Q: A glutamate on a helix of AGR378Cp, from Eremothecium, is the main hydrogen-bonding partner of this starting nanobody.

Target: MAGSEVARRPVQIAEFKTAVRELSQQELAAARQALEARARQLARTSERLARHVQELEQQEGEGGNLALFRTSLRENEVVLGNCRERLEAVGLEEEFRGYAGATAADGRPQKQARAHN

Starting binder: QVQLQESGGGLVQAGGSLRLSCAASGSFFDPNIMGWYRQAPGKLRELVAAITLLGNAQYADSVKGRFTISRDNAKNTVYLQMNSLKAEDTAVYYCNAEDVDPDGPKSYWGQGTQVTVSS

The predicted pose of the binder on its target:
């Protein structure tokens, strides 16, 4: 499972892509699995928030809480989008390693081939 | 079980400041909204301030400019910085968390902390 600093602090996607290149095959697979699980949870949370917002919209004259839940829904959608962007980056790295694996004949991980300038 | 624990209340002179804290405990709890309500004797409980997971805040008009809400998501803790306190701010202050789970929305409340502003 990805560490808490990856889950808590939103890093720029470019920094994430760089970090992904340094992962072992096992770490890369674990990262994909964790991001998939997180995306499913976030999607379910968005569905629940959207349902609650709809319920509040049907109530007469209720203040404050509707605006807070609308904001919470929009925020959850942003986090979900960021999670899916990271999943895409992991998928591209997995594809790259599959292609590059046929060319790395010395038994070393593909990241050594990349680290060579 | 989710539990909310307030701290930081007490007696303060008018014009003074207090900082309230509320820590939420419970495994895998990450509430969408945390906030503060207050209730003076004989009055209805009213919203003071609330803040979303990413830091968007709402304030009651009566405290705007004097109170600041913030949250530390790593600690599941919400804070209320109360400046320029007035006698009208005297009340029990309750921490609140709002979340949505599979069975529907859930509201959680602390036991309250007394704030008393002397003139």
């Amino acid at each position: 499972m990805a560490g808490s600093e990856v889950a808590r602090r939103p890093v720029q996607i470019a920094e994430f892509k760089t970090a992904v290149r340094e992962l072992s095959q096992q770490e890369l697979a674990a990262a994909r699995q964790a991001l998939e699980a997180r995306a499913r949870q976030l999607a379910r949370t968005s569905e629940r928030l959207a349902r609650h917002v709809q319920e509040l919209e049907q109530q007469e004259g209720e203040g404050g809480n509707l605006a807070l839940f609308r904001t919470s829904l929009r925020e959850n959608e942003v986090v979900l989008g960021n999670c899916r962007e990271r999943l895409e980056a992991v998928g591209l790295e997995e594809e790259f390693r599959g292609y590059a694996g046929a060319t790395a004949a010395d038994g070393r991980p593909q990241k050594q081939a990349r680290a060579h300038n | 079980q989710v539990q909310l624990q307030e701290s930081g209340g007490g007696l303060v002179q008018a014009g003074g400041s207090l900082r309230l804290s509320c820590a939420a405990s419970g495994s895998f709890f990450d509430p969408n909204i945390m906030g503060w309500y207050r209730q003076a004797p004989g009055k209805l409980r009213e919203l003071v301030a609330a803040i979303t997971l990413l830091g968007n805040a709402q304030y009651a008009d009566s405290v705007k400019g004097r109170f600041t809400i913030s949250r530390d998501n790593a600690k599941n803790t919400v804070y209320l910085q109360m400046n320029s306190l007035k006698a009208e701010d005297t009340a029990v202050y309750y921490c609140n968390a709002e979340d949505v789970d599979p069975d529907g929305p859930k509201s959680y409340w602390g036991q309250g902390t007394q704030v008393t502003v002397s003139s």

What surrounds that glutamate?

A: Every structure and binding effect here is computed, with nothing measured. Numbering runs sequentially along each chain, without an antibody scheme. Target E75 hydrogen-bonds to the binder's CDR2 loop through T52, N56 and the backbone of L54. Binder I33, in CDR1, rests on target L68 and F69, while binder V100, in CDR3, lies against target R48, L49 and H52.

Q: Would I miss a better binder by dropping the variant with T to Y at position 52, L to R at 53, G to N at 55 and P to Y at 105?

A: No, predicted binding declines sharply, with no reliable pose. Tyrosine may not fit where binder T52 bonds to target E75, though any of the substitutions could contribute.

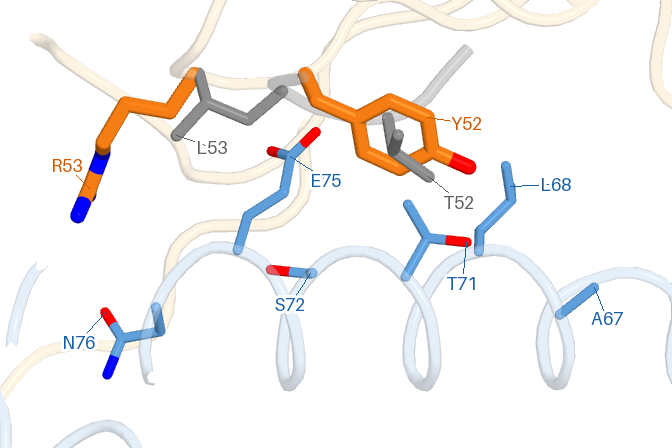
Binder T52 to Y and L53 to R near target T71 and E75, with old side chains gray, new ones orange and target residues blue. In every panel, a dashed line is a polar contact in that particular model; some don't hold up in repeat predictions, and the text doesn't count them.

Q: How do you rate I to K at position 33, V to Q at 100, D to Y at 101 and P to Q at 102?

A: Strongly negative for predicted affinity. The pose is uncertain, but binder I33 and V100 originally cover largely nonpolar surfaces, which plausibly suit lysine and glutamine poorly.

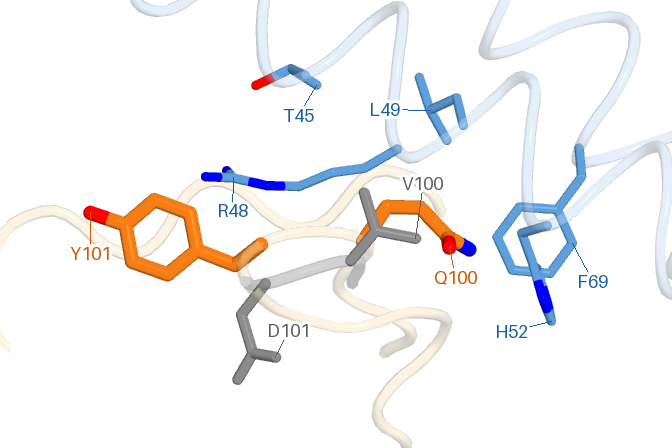
Binder V100 to Q and D101 to Y, overlaid on the earlier pose near target R48 and L49.

Q: Does combining I to T at position 33, A to Y at 50, N to K at 56 and P to T at 102 hurt or help?

A: It hurts predicted binding badly. The old residues touch target L68, F69, E75 and R48, spanning the site, and without a trustworthy pose the cause stays open.

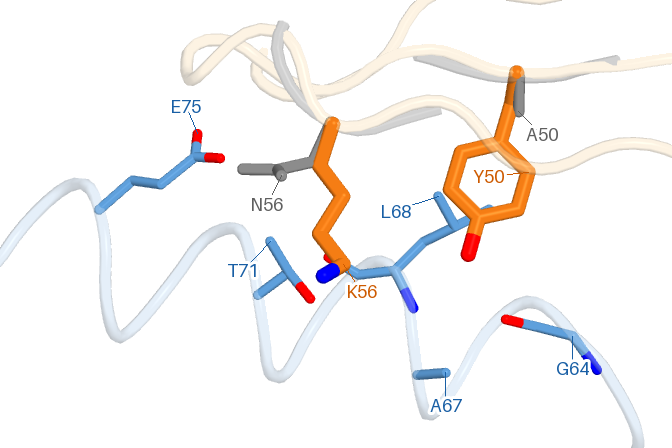
Binder N56 to K and A50 to Y, overlaid on the earlier pose near target L68 and E75.

Q: Classify binding after V to T at position 100 and P to N at 105.

A: Decreased, in the prediction. Both original residues lean on target H52. Polar replacements may pack less well there, although their placement is unresolved.

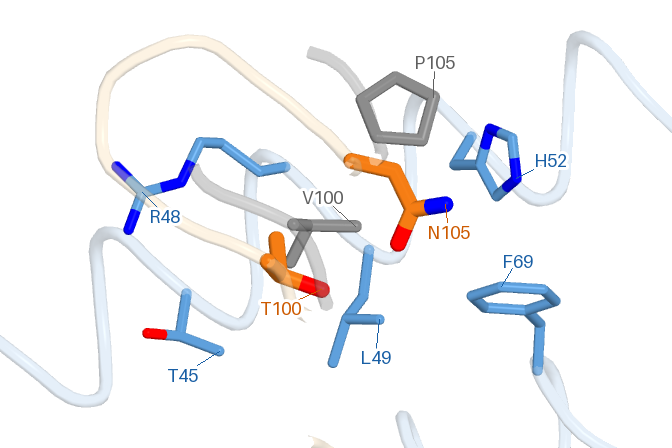
Binder V100 to T and P105 to N near target L49 and H52.

Q: Suppose I drop D to E at position 101 with P to T at 105. Am I missing an improvement?

A: No, modelled binding declines and the pose becomes doubtful. Binder D101 only grazes target R48, so losing proline against target H52 may matter more.

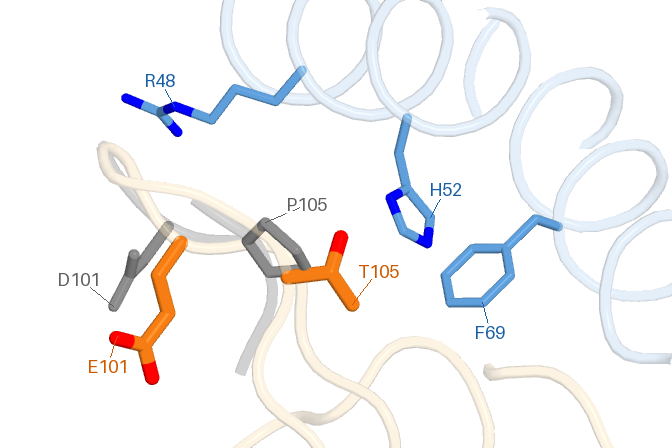
Binder P105 to T and D101 to E near target R48 and H52.

Q: Rate A to V at position 50, Q to W at 58, V to Q at 100 and P to S at 105.

A: Negative, the prediction suggests, with no dependable pose. Larger residues may crowd target L68, while both CDR3 substitutions replace side chains resting on target H52.

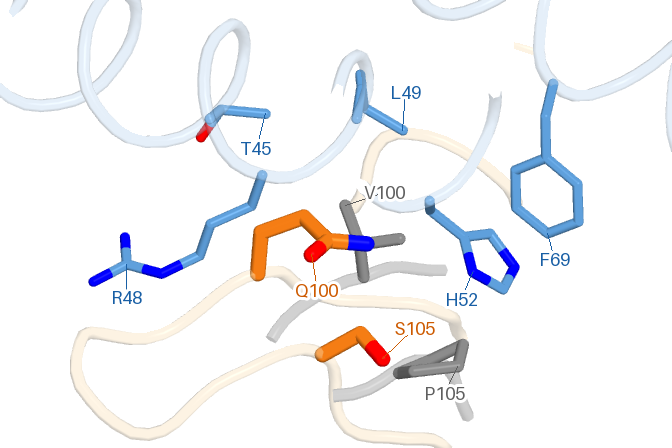
Binder V100 to Q and P105 to S near target R48 and H52.

Q: Does I to Y at position 33 with Q to N at 58 help or hurt?

A: It hurts greatly, as modelled. Both starting residues contact target L68. Tyrosine could be too bulky there, but the new arrangement is unclear.

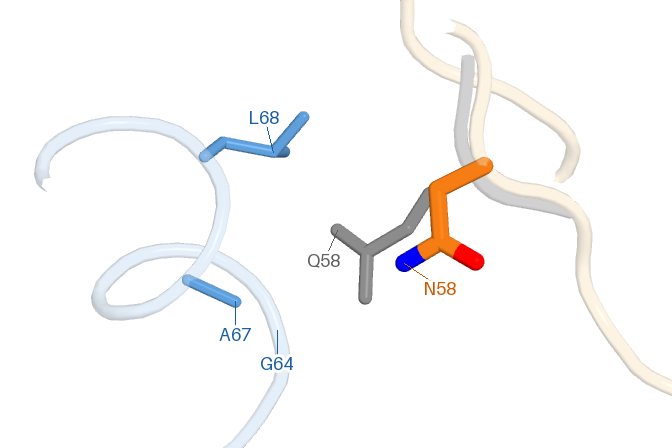
Binder Q58 to N, overlaid on the earlier pose near target A67 and L68.

Q: Classify the effect of L to Y at position 54 with Q to K at 58.

A: Predicted binding increases, making this the working design. Binder Y54 loses the backbone hydrogen bond to target E75 but still lies against it and now reaches V79, suggesting that the ring covers more helix. Binder K58 keeps the contact with target L68, and binder T52 gains one with target S72.

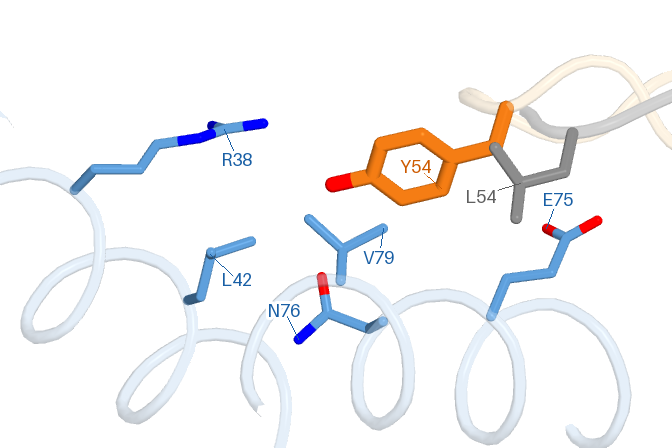
Binder L54 to Y near target E75 and V79.

Q: Would skipping A to Y at position 50 with K to F at 58 cost me a better binder?

A: No, expected binding falls steeply, and no convincing pose emerges. Both positions adjoin target L68, where paired aromatic rings may lack room.

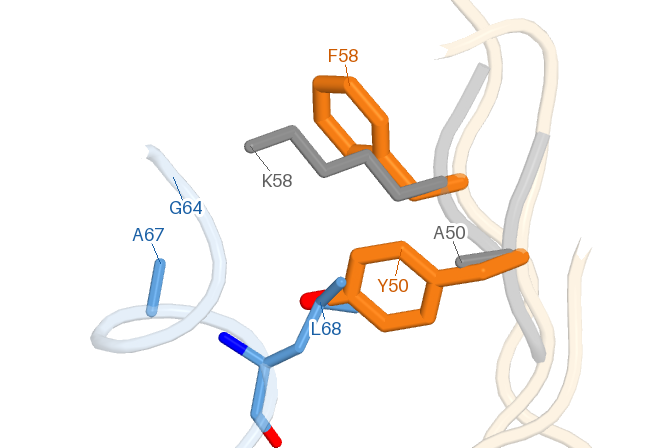
Binder A50 to Y and K58 to F, overlaid on the earlier pose near target L68.

Q: Rate N to T at position 56 with E to Q at 98.

A: Positive for predicted affinity, so both join the working design. Binder T56 retains packing against target T71 and a hydrogen bond to E75. Binder Q98 stays against target F69 and adds a hydrogen bond to N65, perhaps because an amide can donate as well as accept.

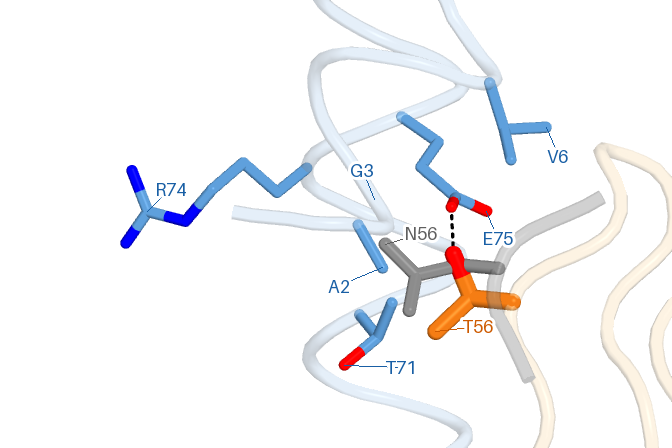
Binder N56 to T near target T71 and E75.

Q: Say whether I to R at position 33 with P to Y at 105 hurts or helps.

A: It hurts severely in the prediction, leaving the pose unsettled. A likely difficulty is putting a charge where isoleucine meets target L68 and F69.

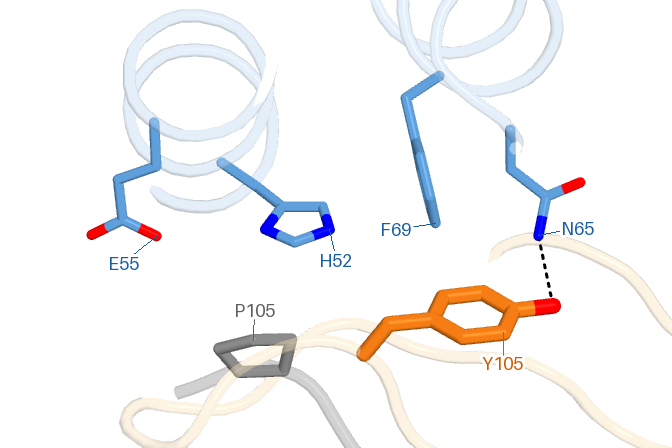
Binder P105 to Y near target H52 and F69.

Q: How would you classify K to P at position 58 with P to V at 105?

A: Computed binding decreases. Binder P58 still meets target L68, and binder V105 touches target F69 as well as H52. However, binder T52 loses target T71 and binder V100 loses target H52, so a local gain may disturb the wider fit.

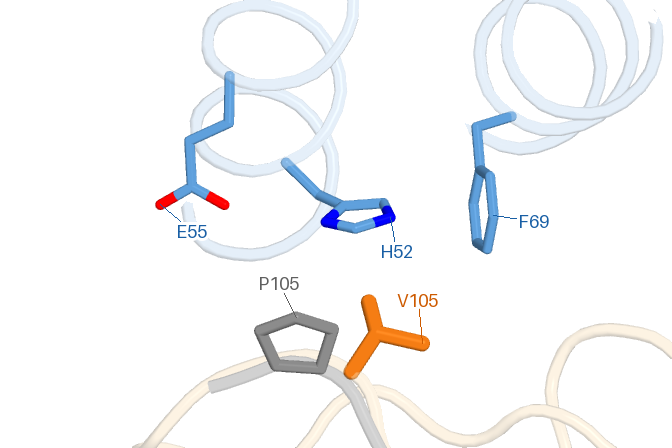
Binder P105 to V near target H52 and F69.

Q: If I leave out T to A at position 56 with Q to L at 98, do I miss anything better?

A: No, predicted binding is much weaker. Alanine loses the hydrogen bond to target E75 and hardly reaches T71. Leucine stays on target F69 but loses the bond to N65. Either loss could matter.

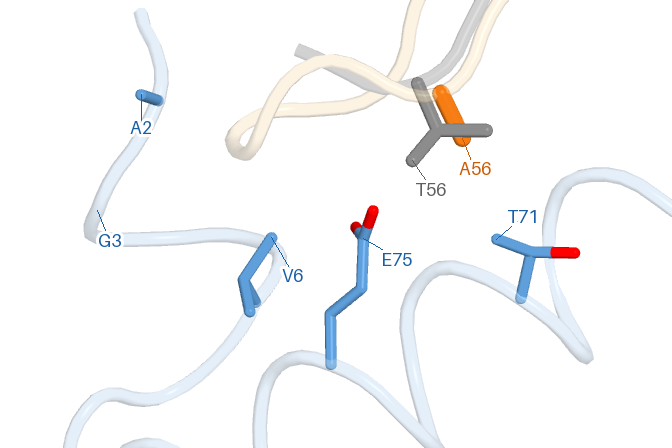
Binder T56 to A near target T71 and E75.

Q: Rate G to P at position 55 with P to F at 102.

A: Negative, as predicted. Binder P55 merely brushes target E75, and position 102 loses its contact with target R48. Binder D101 gains hydrogen bonds to target T45 and R48, apparently without compensating.

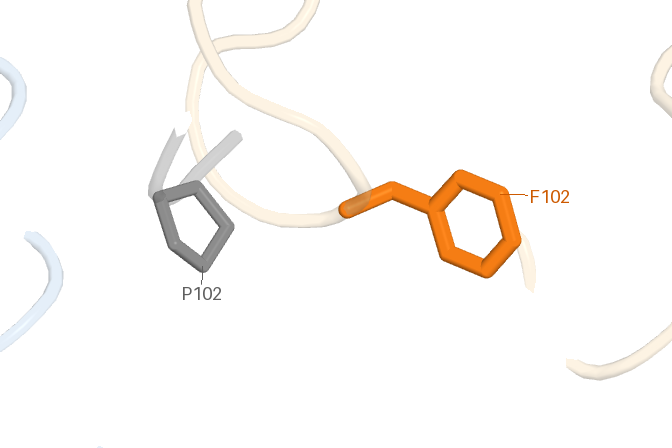
Binder P102 to F, with the old binder overlaid on the new pose and no target residue near enough to draw.

Q: Does I to T at position 33 with P to Y at 105 help or hurt?

A: It hurts modelled binding heavily. The smaller threonine keeps target L68 but loses F69, and binder N32 and T52 lose packing against target L49 and T71, respectively. Binder Y105 reaches target H52 and F69, and binder Y37 bonds to target N65, but these seem poor compensation.

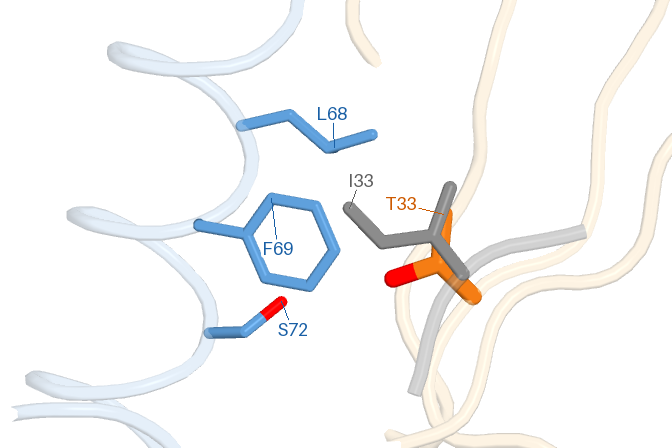
Binder I33 to T near target L68 and F69.

Q: Classify T to L at position 52, Y to I at 54, T to D at 56 and Q to Y at 98.

A: Predicted binding is greatly decreased, with no credible pose. Both hydroxyls facing target E75 disappear, and aspartate may repel that glutamate.

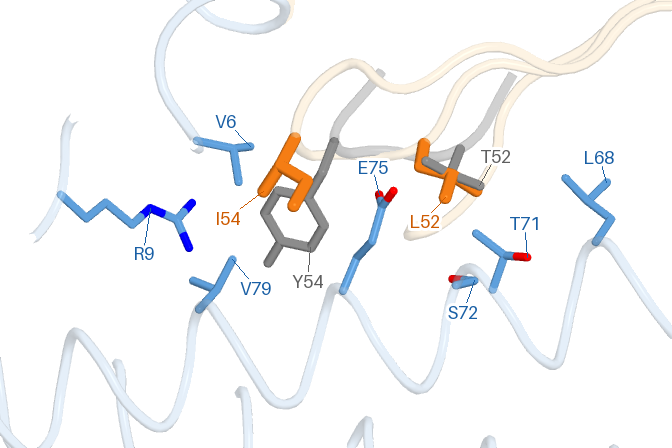
Binder Y54 to I and T52 to L near target E75 and V79.

Q: Would dropping T to I at position 52, G to M at 55, K to S at 58 and P to E at 102 sacrifice a better binder?

A: No, computed binding declines sharply. Isoleucine branches like threonine but lacks a hydroxyl for target E75. That is only a possible cause, given the accompanying substitutions and uncertain placement.

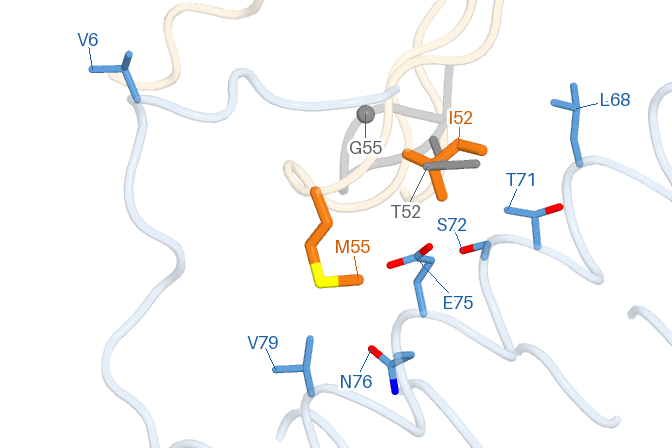
Binder T52 to I and G55 to M near target S72 and E75.

Q: Rate A to D at position 50 with Y to I at 54.

A: Strongly negative in the prediction, and the pose is unreliable. Aspartate may bury a charge beside target L68, while isoleucine may miss tyrosine's contact with target V79.

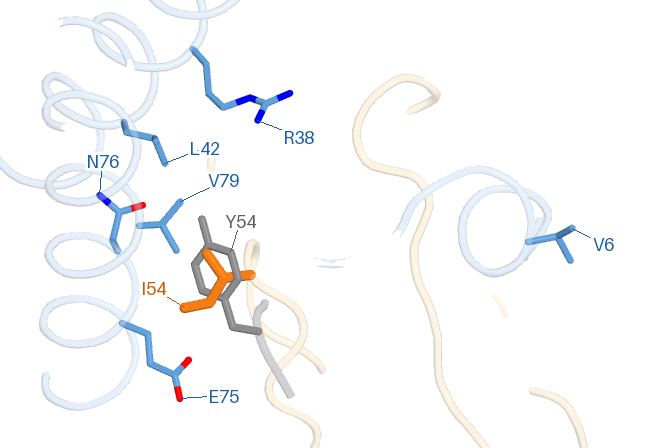
Binder Y54 to I near target E75 and V79.

Q: Does combining N to D at position 32, I to L at 33, D to T at 101 and P to D at 102 hurt or help?

A: It helps predicted binding, and all four enter the working design. Binder D102 forms a salt bridge with target R48, where proline only packed. Binder L33 keeps target L68 and F69 and adds N65, while binder V100 gains target F69. Binder D32 still meets target L49, and binder T101 remains marginal to target R48. The charge pair and nonpolar fit are plausible contributors, but neither is isolated.

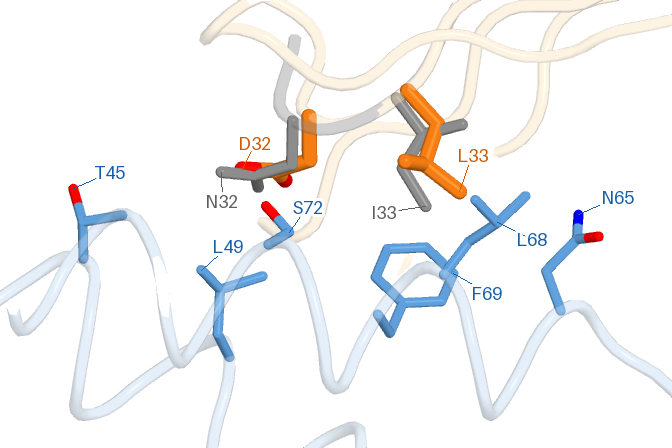
Binder I33 to L and N32 to D near target L49, L68 and F69.

Q: Which design is best overall?

A: This one, predicted to bind far better than the start, with moderate confidence in its interface: QVQLQESGGGLVQAGGSLRLSCAASGSFFDPDLMGWYRQAPGKLRELVAAITLYGTAKYADSVKGRFTISRDNAKNTVYLQMNSLKAEDTAVYYCNAQDVTDDGPKSYWGQGTQVTVSS

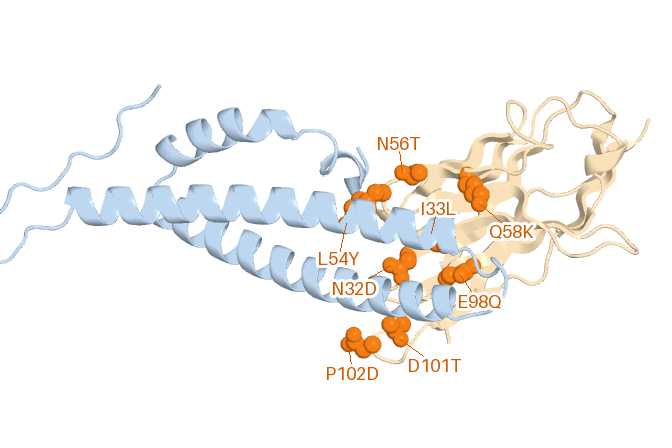
The final complex, with the target pale blue, the binder pale orange and side chains differing from the start as orange spheres.

Q: What does this target want from a binder?

A: Substitutions always come in groups here, so individual preferences are inferences. The predictions favor small hydrogen-bond donors at binder positions 52 and 56 for target E75, with tyrosine at 54 reaching target V79. They favor leucine or isoleucine at binder position 33 against target L68 and F69, and glutamine at 98 beside that phenylalanine, although its bond to target N65 is absent from the final model. Further along CDR3, they favor V100 and P105 against target H52, and aspartate at 102 opposite target R48.

They disfavor extra bulk or charge at binder position 50, polar or charged residues at 33, polar replacements at 100, replacing proline at 105, and removing the side-chain hydrogen bonds to target E75.